An arginine on a helix of bacterial holo-[acyl-carrier-protein] synthase stands out at the site covered by this 63-residue minibinder. Its charged tip can form salt bridges and hydrogen bonds, while its long stem offers a surface to nonpolar side chains.

Target sequence: MISGTGIDIVEIDRIRESIEKNERFKSLVFSAEEIEYCEKQGAAYQSYAARFAAKEALFKALGTGWRGKLAFSEVSVENDQWGKPIIRLSGDTLKTVEALGSTNIHLSISHARAYATAVVIIEKLSQG

Starting binder sequence: SRMTAEEIARKVYEEDQPKDFFEAFDFAYEELKEDAKGELSEAEFSRKLARIFDILHQLLSAR

The predicted pose of the binder on its target:
């Protein structure tokens, strides 16, 4: 059963500007794994923007009840062995989501020249 | 430092009135830097800044 959906769109240039202005923004928003991946890409800021959009979409899909328990860097957009982007959670953010019960988190990312967008669908599994 | 992350986040939200998450980060950084007066280690500063930013993000998302 679908329990939440979220969508976000972000300007790639806004992400670039924030990272270039203060490197603490990068480490605050992105996991070490995300930074390593994005820095290896030819279009690094496109990859950063997509990951920011994914995190925002996840937070929107979880809804407004998550105040103080979600951290950007504890949401890591990583790639499976086929290059498909997936969300990995850690720390208190993982614990918060696990408290919802069994869930599947589905992610899709897209971008154009100026924008990155992401959609997240949260599926609650039957308790059986 | 004397102010908590929540107090700093609310001060920034109410007084600086950031328009988006990017401005919120900038104001949070400056406010924490002013409050800490160089008394926090690099690790302590980074952890507190992260907490302030996360609170601000939640406040902005709720309006």
């Amino acid at each position: 059963m679908i329990s939440g959906t979220g969508i976000d769109i972000v300007e790639i240039d806004r992400i670039r500007e924030s990272i270039e202005k203060n490197e603490r923004f990068k480490s605050l928003v992105f996991s070490a794994e995300e930074i390593e991946y994005c820095e290896k890409q030819g279009a690094a800021y496109q990859s950063y923007a997509a990951r920011f959009a994914a995190k925002e979409a996840l937070f929107k899909a979880l809804g407004t009840g998550w105040r103080g328990k979600l951290a950007f860097s504890e949401v890591s957009v990583e790639n499976d062995q086929w290059g498909k982007p997936i969300i990995r959670l850690s720390g208190d953010t993982l614990k918060t989501v696990e408290a919802l019960g069994s869930t599947n988190i589905h992610l899709s990312i897209s971008h154009a020249r100026a924008y990155a967008t992401a959609v997240v669908i949260i599926e609650k599994l039957s308790q059986g | 430092s004397r102010m908590t992350a929540e107090e700093i986040a609310r001060k920034v939200y109410e007084e600086d009135q950031p328009k988006d998450f990017f401005e919120a980060f900038d104001f949070a950084y400056e406010e924490l830097k002013e409050d800490a007066k160089g008394e926090l280690s690099e690790a302590e500063f980074s952890r507190k800044l992260a907490r302030i930013f996360d609170i601000l993000h939640q406040l902005l998302s709720a309006r």

That arginine is target R24, and binder helices 2 and 3 meet around it and nearby target L28. Each design makes one replacement in the baseline, the best design so far. All structures and outcomes here come from computation, and none has been checked by experiment.

## Design 1: position 46

What does S46→M do in binder helix 3?

Prediction: The replacement is predicted to stabilize the complex. Serine hydrogen-bonds to target R24, whereas methionine lies against both R24 and L28, probably benefiting from its longer nonpolar reach. Binder Y29 gains a hydrogen bond to R24, while binder L49 loses touch with that arginine. M46 joins the baseline.

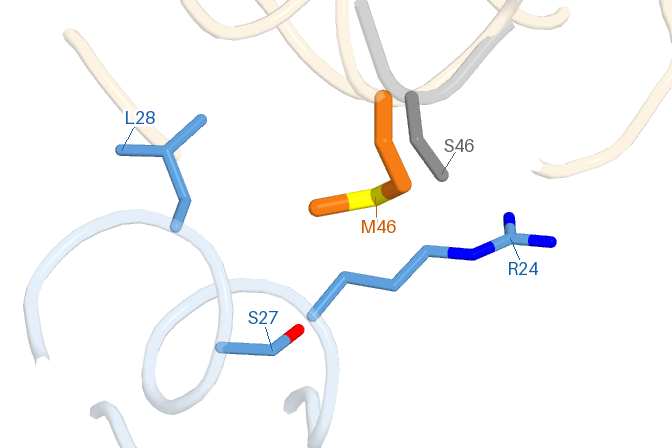
S46→M beside target R24, S27 and L28, with the old side chain gray, the new one orange and target residues blue. Each close-up shows one of several predicted models, with close polar atoms joined by dashes; the text follows the consensus of the predictions, so the two can differ.

## Design 2: position 29

How does Y29→T fare in binder helix 2?

Prediction: It comes out behind. Tyrosine rests against target N22 and R24 and hydrogen-bonds to R24. Threonine offers only a hydrogen bond to N22, apparently being too short to cover the arginine. Binder F53 also loses contact with target L28. Y29 stays.

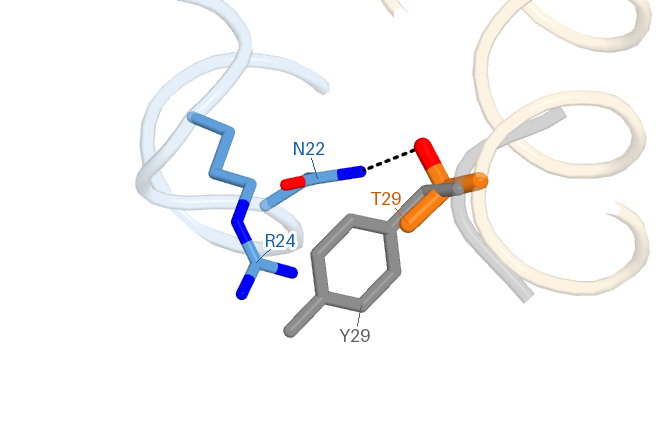
Y29→T with target N22 and R24.

## Design 3: position 54

What follows from D54→W in binder helix 3?

Prediction: This design outperforms the baseline in silico. Aspartate touches target A71, while tryptophan spreads across target F59, L70 and F72. A broad aromatic ring plausibly suits this hydrophobic patch better than a small charged group. W54 is carried forward alongside M46.

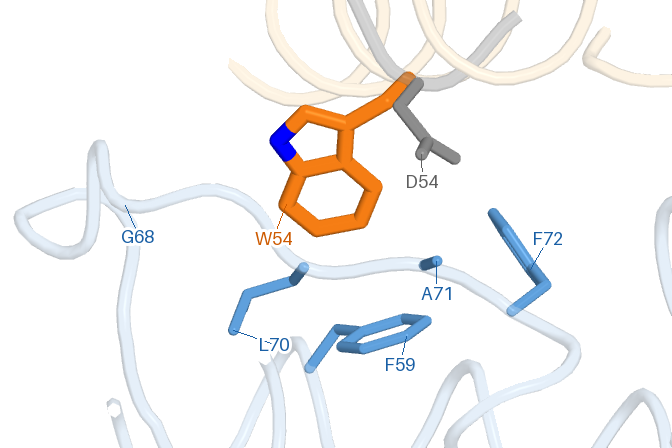
D54→W among target F59, G68, L70, A71 and F72.

## Design 4: position 54

How does W54→L compare?

Prediction: The leucine design is expected to be a weaker binder. It touches target loop residues G68 and L70 but gives up F59 and F72. Nonpolar character alone seems insufficient without the reach to meet those rings. W54 remains.

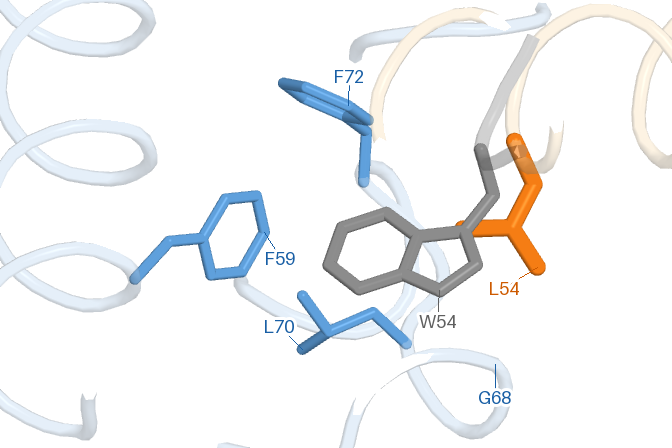
W54→L with target F59, G68, L70 and F72.

## Design 5: position 22

What is the effect of F22→Y in binder helix 2?

Prediction: The two designs come out about level. Both rings nestle among target R14, I15, F25 and F52, although tyrosine loses the contact with target V10. Its hydroxyl gains no hydrogen bond to the target, and the baseline keeps F22.

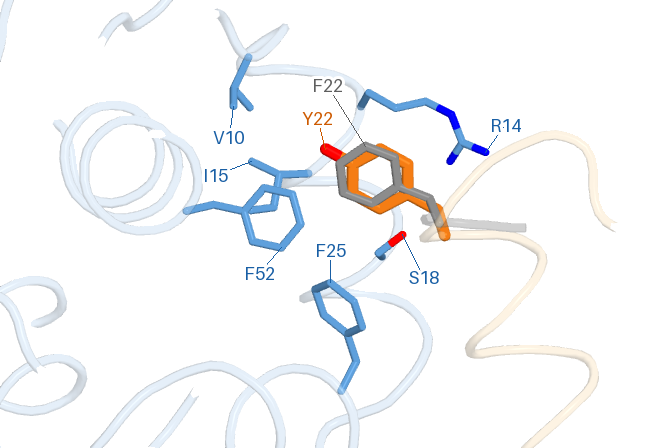
F22→Y among target V10, R14, I15, S18, F25 and F52.

## Design 6: position 29

What happens with Y29→Q?

Prediction: It underperforms in silico. Glutamine preserves the hydrogen bond to target R24 but not the tyrosine's packing, suggesting that the bond cannot stand in for the ring. Binder K33 also comes near the like-charged R24, and packing is lost between binder D26 and target K21 and between binder F53 and target L28. Y29 is retained.

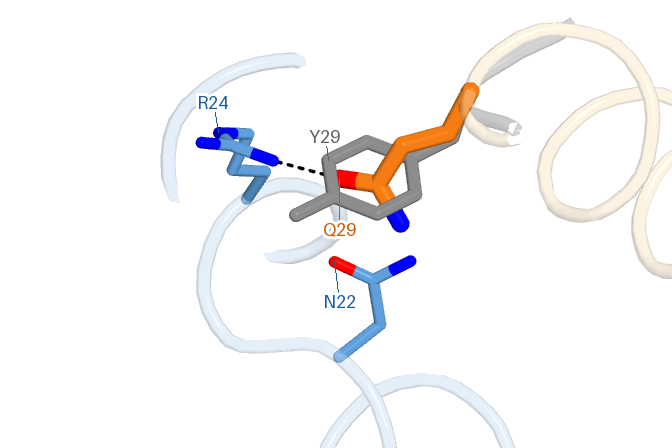
Y29→Q beside target N22 and R24.

## Design 7: position 25

How does F25→D in binder helix 2 affect the complex?

Prediction: It is predicted to destabilize the complex severely. The binder's phenylalanine contacts target N22, R24, F25 and L28. The aspartate design cannot be placed reliably on the target, so its contacts are unknown. Putting a charge where a ring covered largely nonpolar surface is the likely cost. Binder F25 stays.

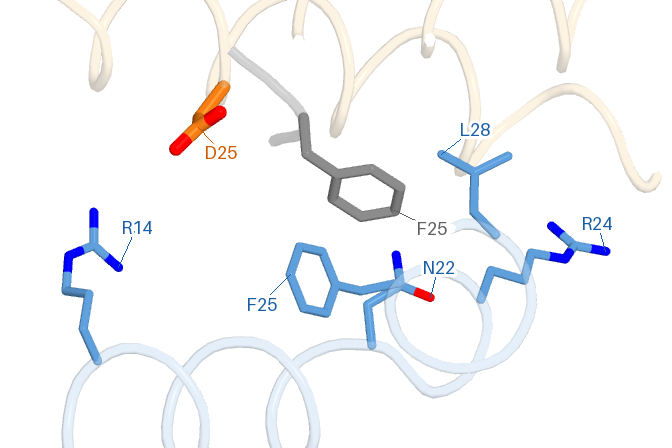
F25→D, overlaid on the baseline's pose, with target R14, N22, R24, F25 and L28.

## Design 8: position 49

What does L49→I do in binder helix 3?

Prediction: The design comes out behind. Leucine sits against target L28, which isoleucine only grazes, perhaps because it branches closer to the backbone. A new hydrogen bond from binder Q58 to the backbone of target W66 does not make up the difference. L49 is kept.

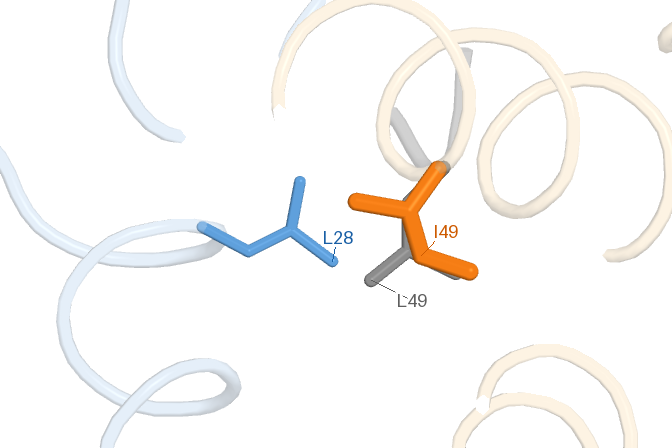
L49→I next to target L28.

## Design 9: position 49

How does L49→V fare?

Prediction: This design is expected to be a much weaker binder. Valine still meets target L28, but binder F25 and F45 both lose contact with target R24. The shorter side chain may support those neighboring rings less well. The baseline is unchanged.

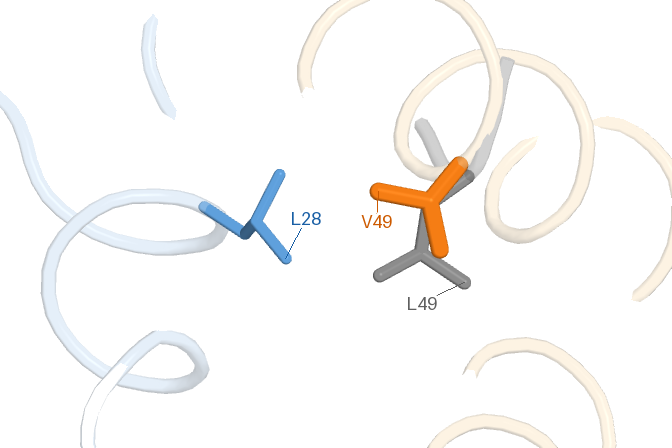
L49→V next to target L28.

## Design 10: position 49

What about L49→M?

Prediction: Methionine underperforms leucine in silico. It also reaches target L28, yet binder F25 parts from target R24 and binder F53 from L28. The side chain's exact shape seems to matter to the surrounding packing. L49 remains.

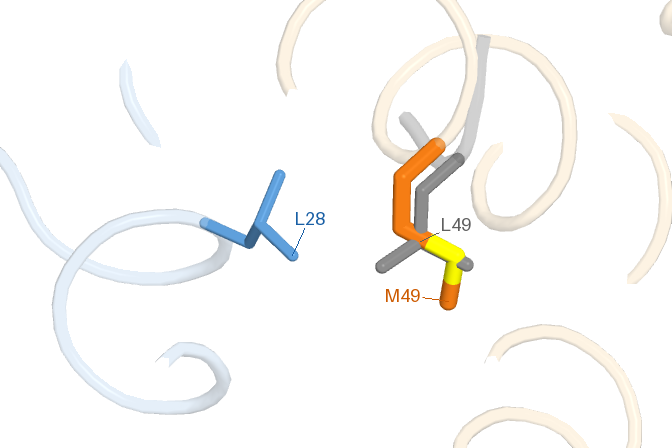
L49→M next to target L28.

## Design 11: position 20

What comes of D20→E in the binder loop before helix 2?

Prediction: The replacement is predicted to destabilize the complex. Either acid forms a salt bridge with target R14, and although binder F25 loses contact with target R24, the contacts do not clearly explain the result. D20 stays.

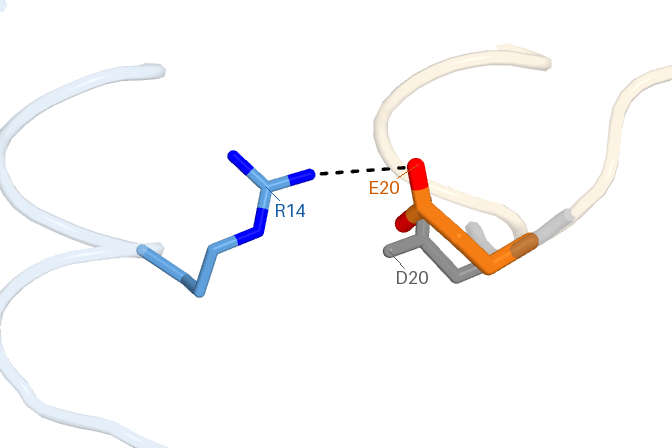
D20→E with target R14.

## Design 12: position 46

How does M46→I compare with the baseline?

Prediction: It comes out far behind. Isoleucine keeps methionine's contact with target R24 but misses L28. Its shorter, branched shape probably cannot span the two, though this may not account for so large a drop. M46 is retained.

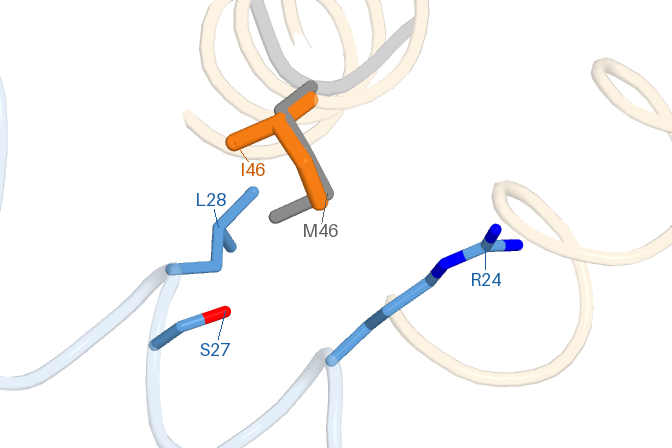
M46→I beside target R24, S27 and L28.

## Design 13: position 46

What happens with M46→Y?

Prediction: The design underperforms by a wide margin in silico. Tyrosine leaves target R24 and only brushes S27 and L28. The rigid ring appears unable to settle where flexible methionine lies, and M46 stays.

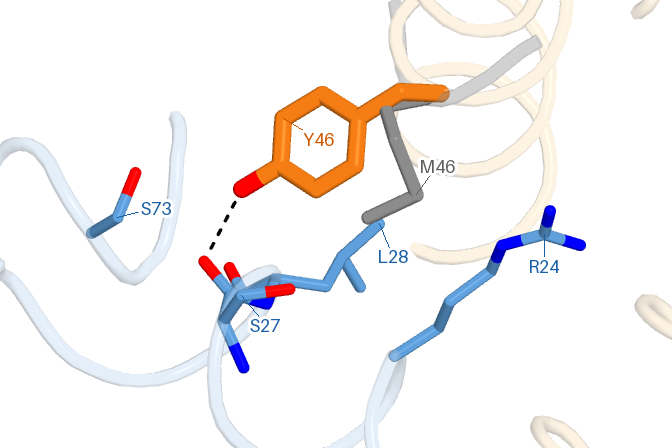
M46→Y with target R24, S27, L28 and S73.

## Design 14: position 57

What is the effect of H57→L in binder helix 3?

Prediction: A weaker binder is expected. Histidine hydrogen-bonds to target E56 and lies against E56, F59 and F72, whereas leucine touches only F72. Binder F21 gains contacts with target F25, V29 and F72, while binder F53 loses F72. A polar ring probably better suits this spot, where an acid adjoins aromatic residues. H57 is kept.

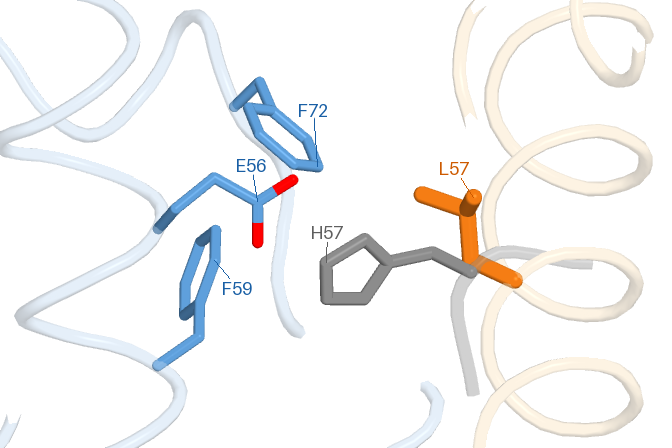
H57→L among target E56, F59 and F72.

## Design 15: position 21

How does F21→L fare in binder helix 2?

Prediction: It comes out ahead. Phenylalanine contacts target F52 and E56, while leucine contacts F52 and F72. Binder F53 gains target V29, and binder H57 stops packing against E56 but keeps its hydrogen bond. Trading a charged neighbor for a nonpolar one may explain the gain. L21 enters the baseline.

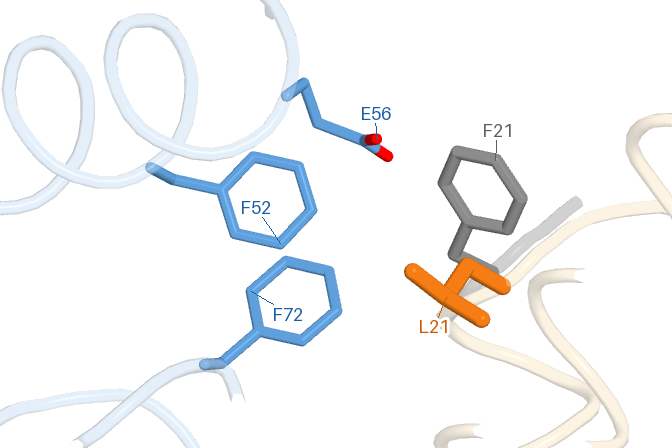
F21→L among target F52, E56 and F72.

## Design 16: position 46

What does M46→F do?

Prediction: It is predicted to destabilize the complex. Phenylalanine leans on target S27 and L28 but leaves R24, which also loses its hydrogen bond from binder Y29. Binder A50 gains contact with L28, yet spanning R24 and L28 again seems more valuable. M46 remains.

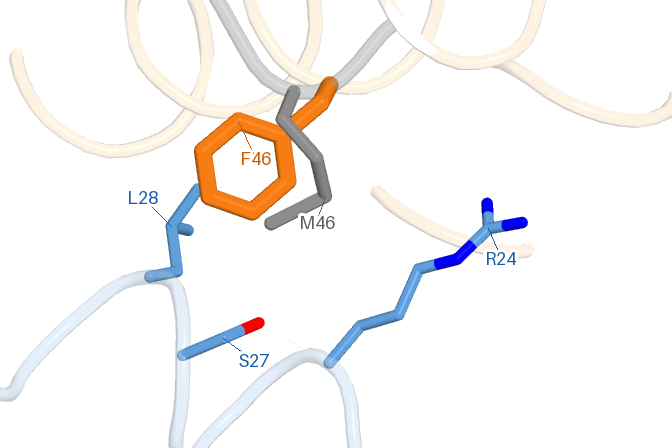
M46→F beside target R24, S27 and L28.

## Design 17: position 49

What follows from L49→Y?

Prediction: This design is expected to be a far weaker binder. Tyrosine keeps target L28 and adds R24, but binder F45 loses R24 and binder F22 loses target V10. The bulky ring may gain its contact by crowding its neighbors. L49 stays.

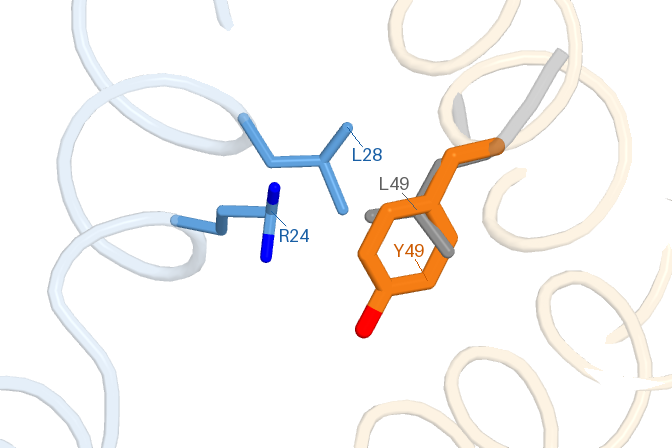
L49→Y with target R24 and L28.

## Design 18: position 29

How does Y29→F compare?

Prediction: It roughly matches the baseline in silico. Phenylalanine lacks the hydrogen bond to target R24 but still lies against that residue. Together with the threonine and glutamine designs, this suggests that the ring matters more than the hydroxyl. Y29 is kept.

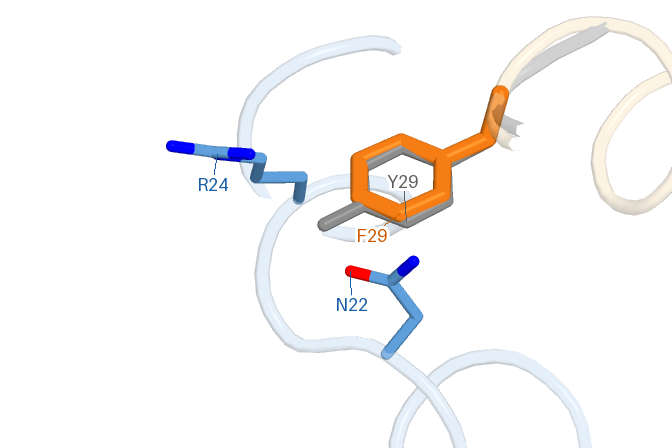
Y29→F beside target N22 and R24.

## What the target favors

The best design is design 15, carrying F21→L/S46→M/D54→W. It comes out far ahead of the start in the prediction, and its interface is modelled with confidence.

Final binder sequence: SRMTAEEIARKVYEEDQPKDLFEAFDFAYEELKEDAKGELSEAEFMRKLARIFWILHQLLSAR

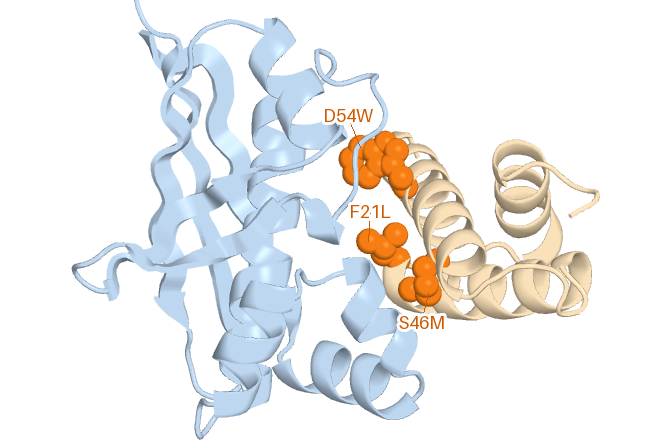
The whole final complex, with the target pale blue, the binder pale orange and binder L21, M46 and W54 as orange spheres.

Around target R24 and L28, the predictions favor closely fitted nonpolar side chains on the binder: phenylalanine at 25, tyrosine or phenylalanine at 29, methionine at 46 and leucine at 49. Near target F72, they favor leucine at 21 and a broad tryptophan at 54, which in the final design also reaches target F59, W66 and L70. Either phenylalanine or tyrosine serves at 22.

Among polar contacts, they favor binder D20 opposite target R14 and binder H57 opposite target E56. The salt bridges from binder D26 and E42 to target K21 and R24 persist, as does packing by binder F45 and F53, but no design varies these positions.

The predictions argue most strongly against aspartate at binder position 25, isoleucine or tyrosine at 46, and valine or tyrosine at 49. They also discourage giving up the rings at 29, 54 and 57. Shape appears to count for more than bulk, so each replacement is best judged by its neighbors' contacts as well as its own.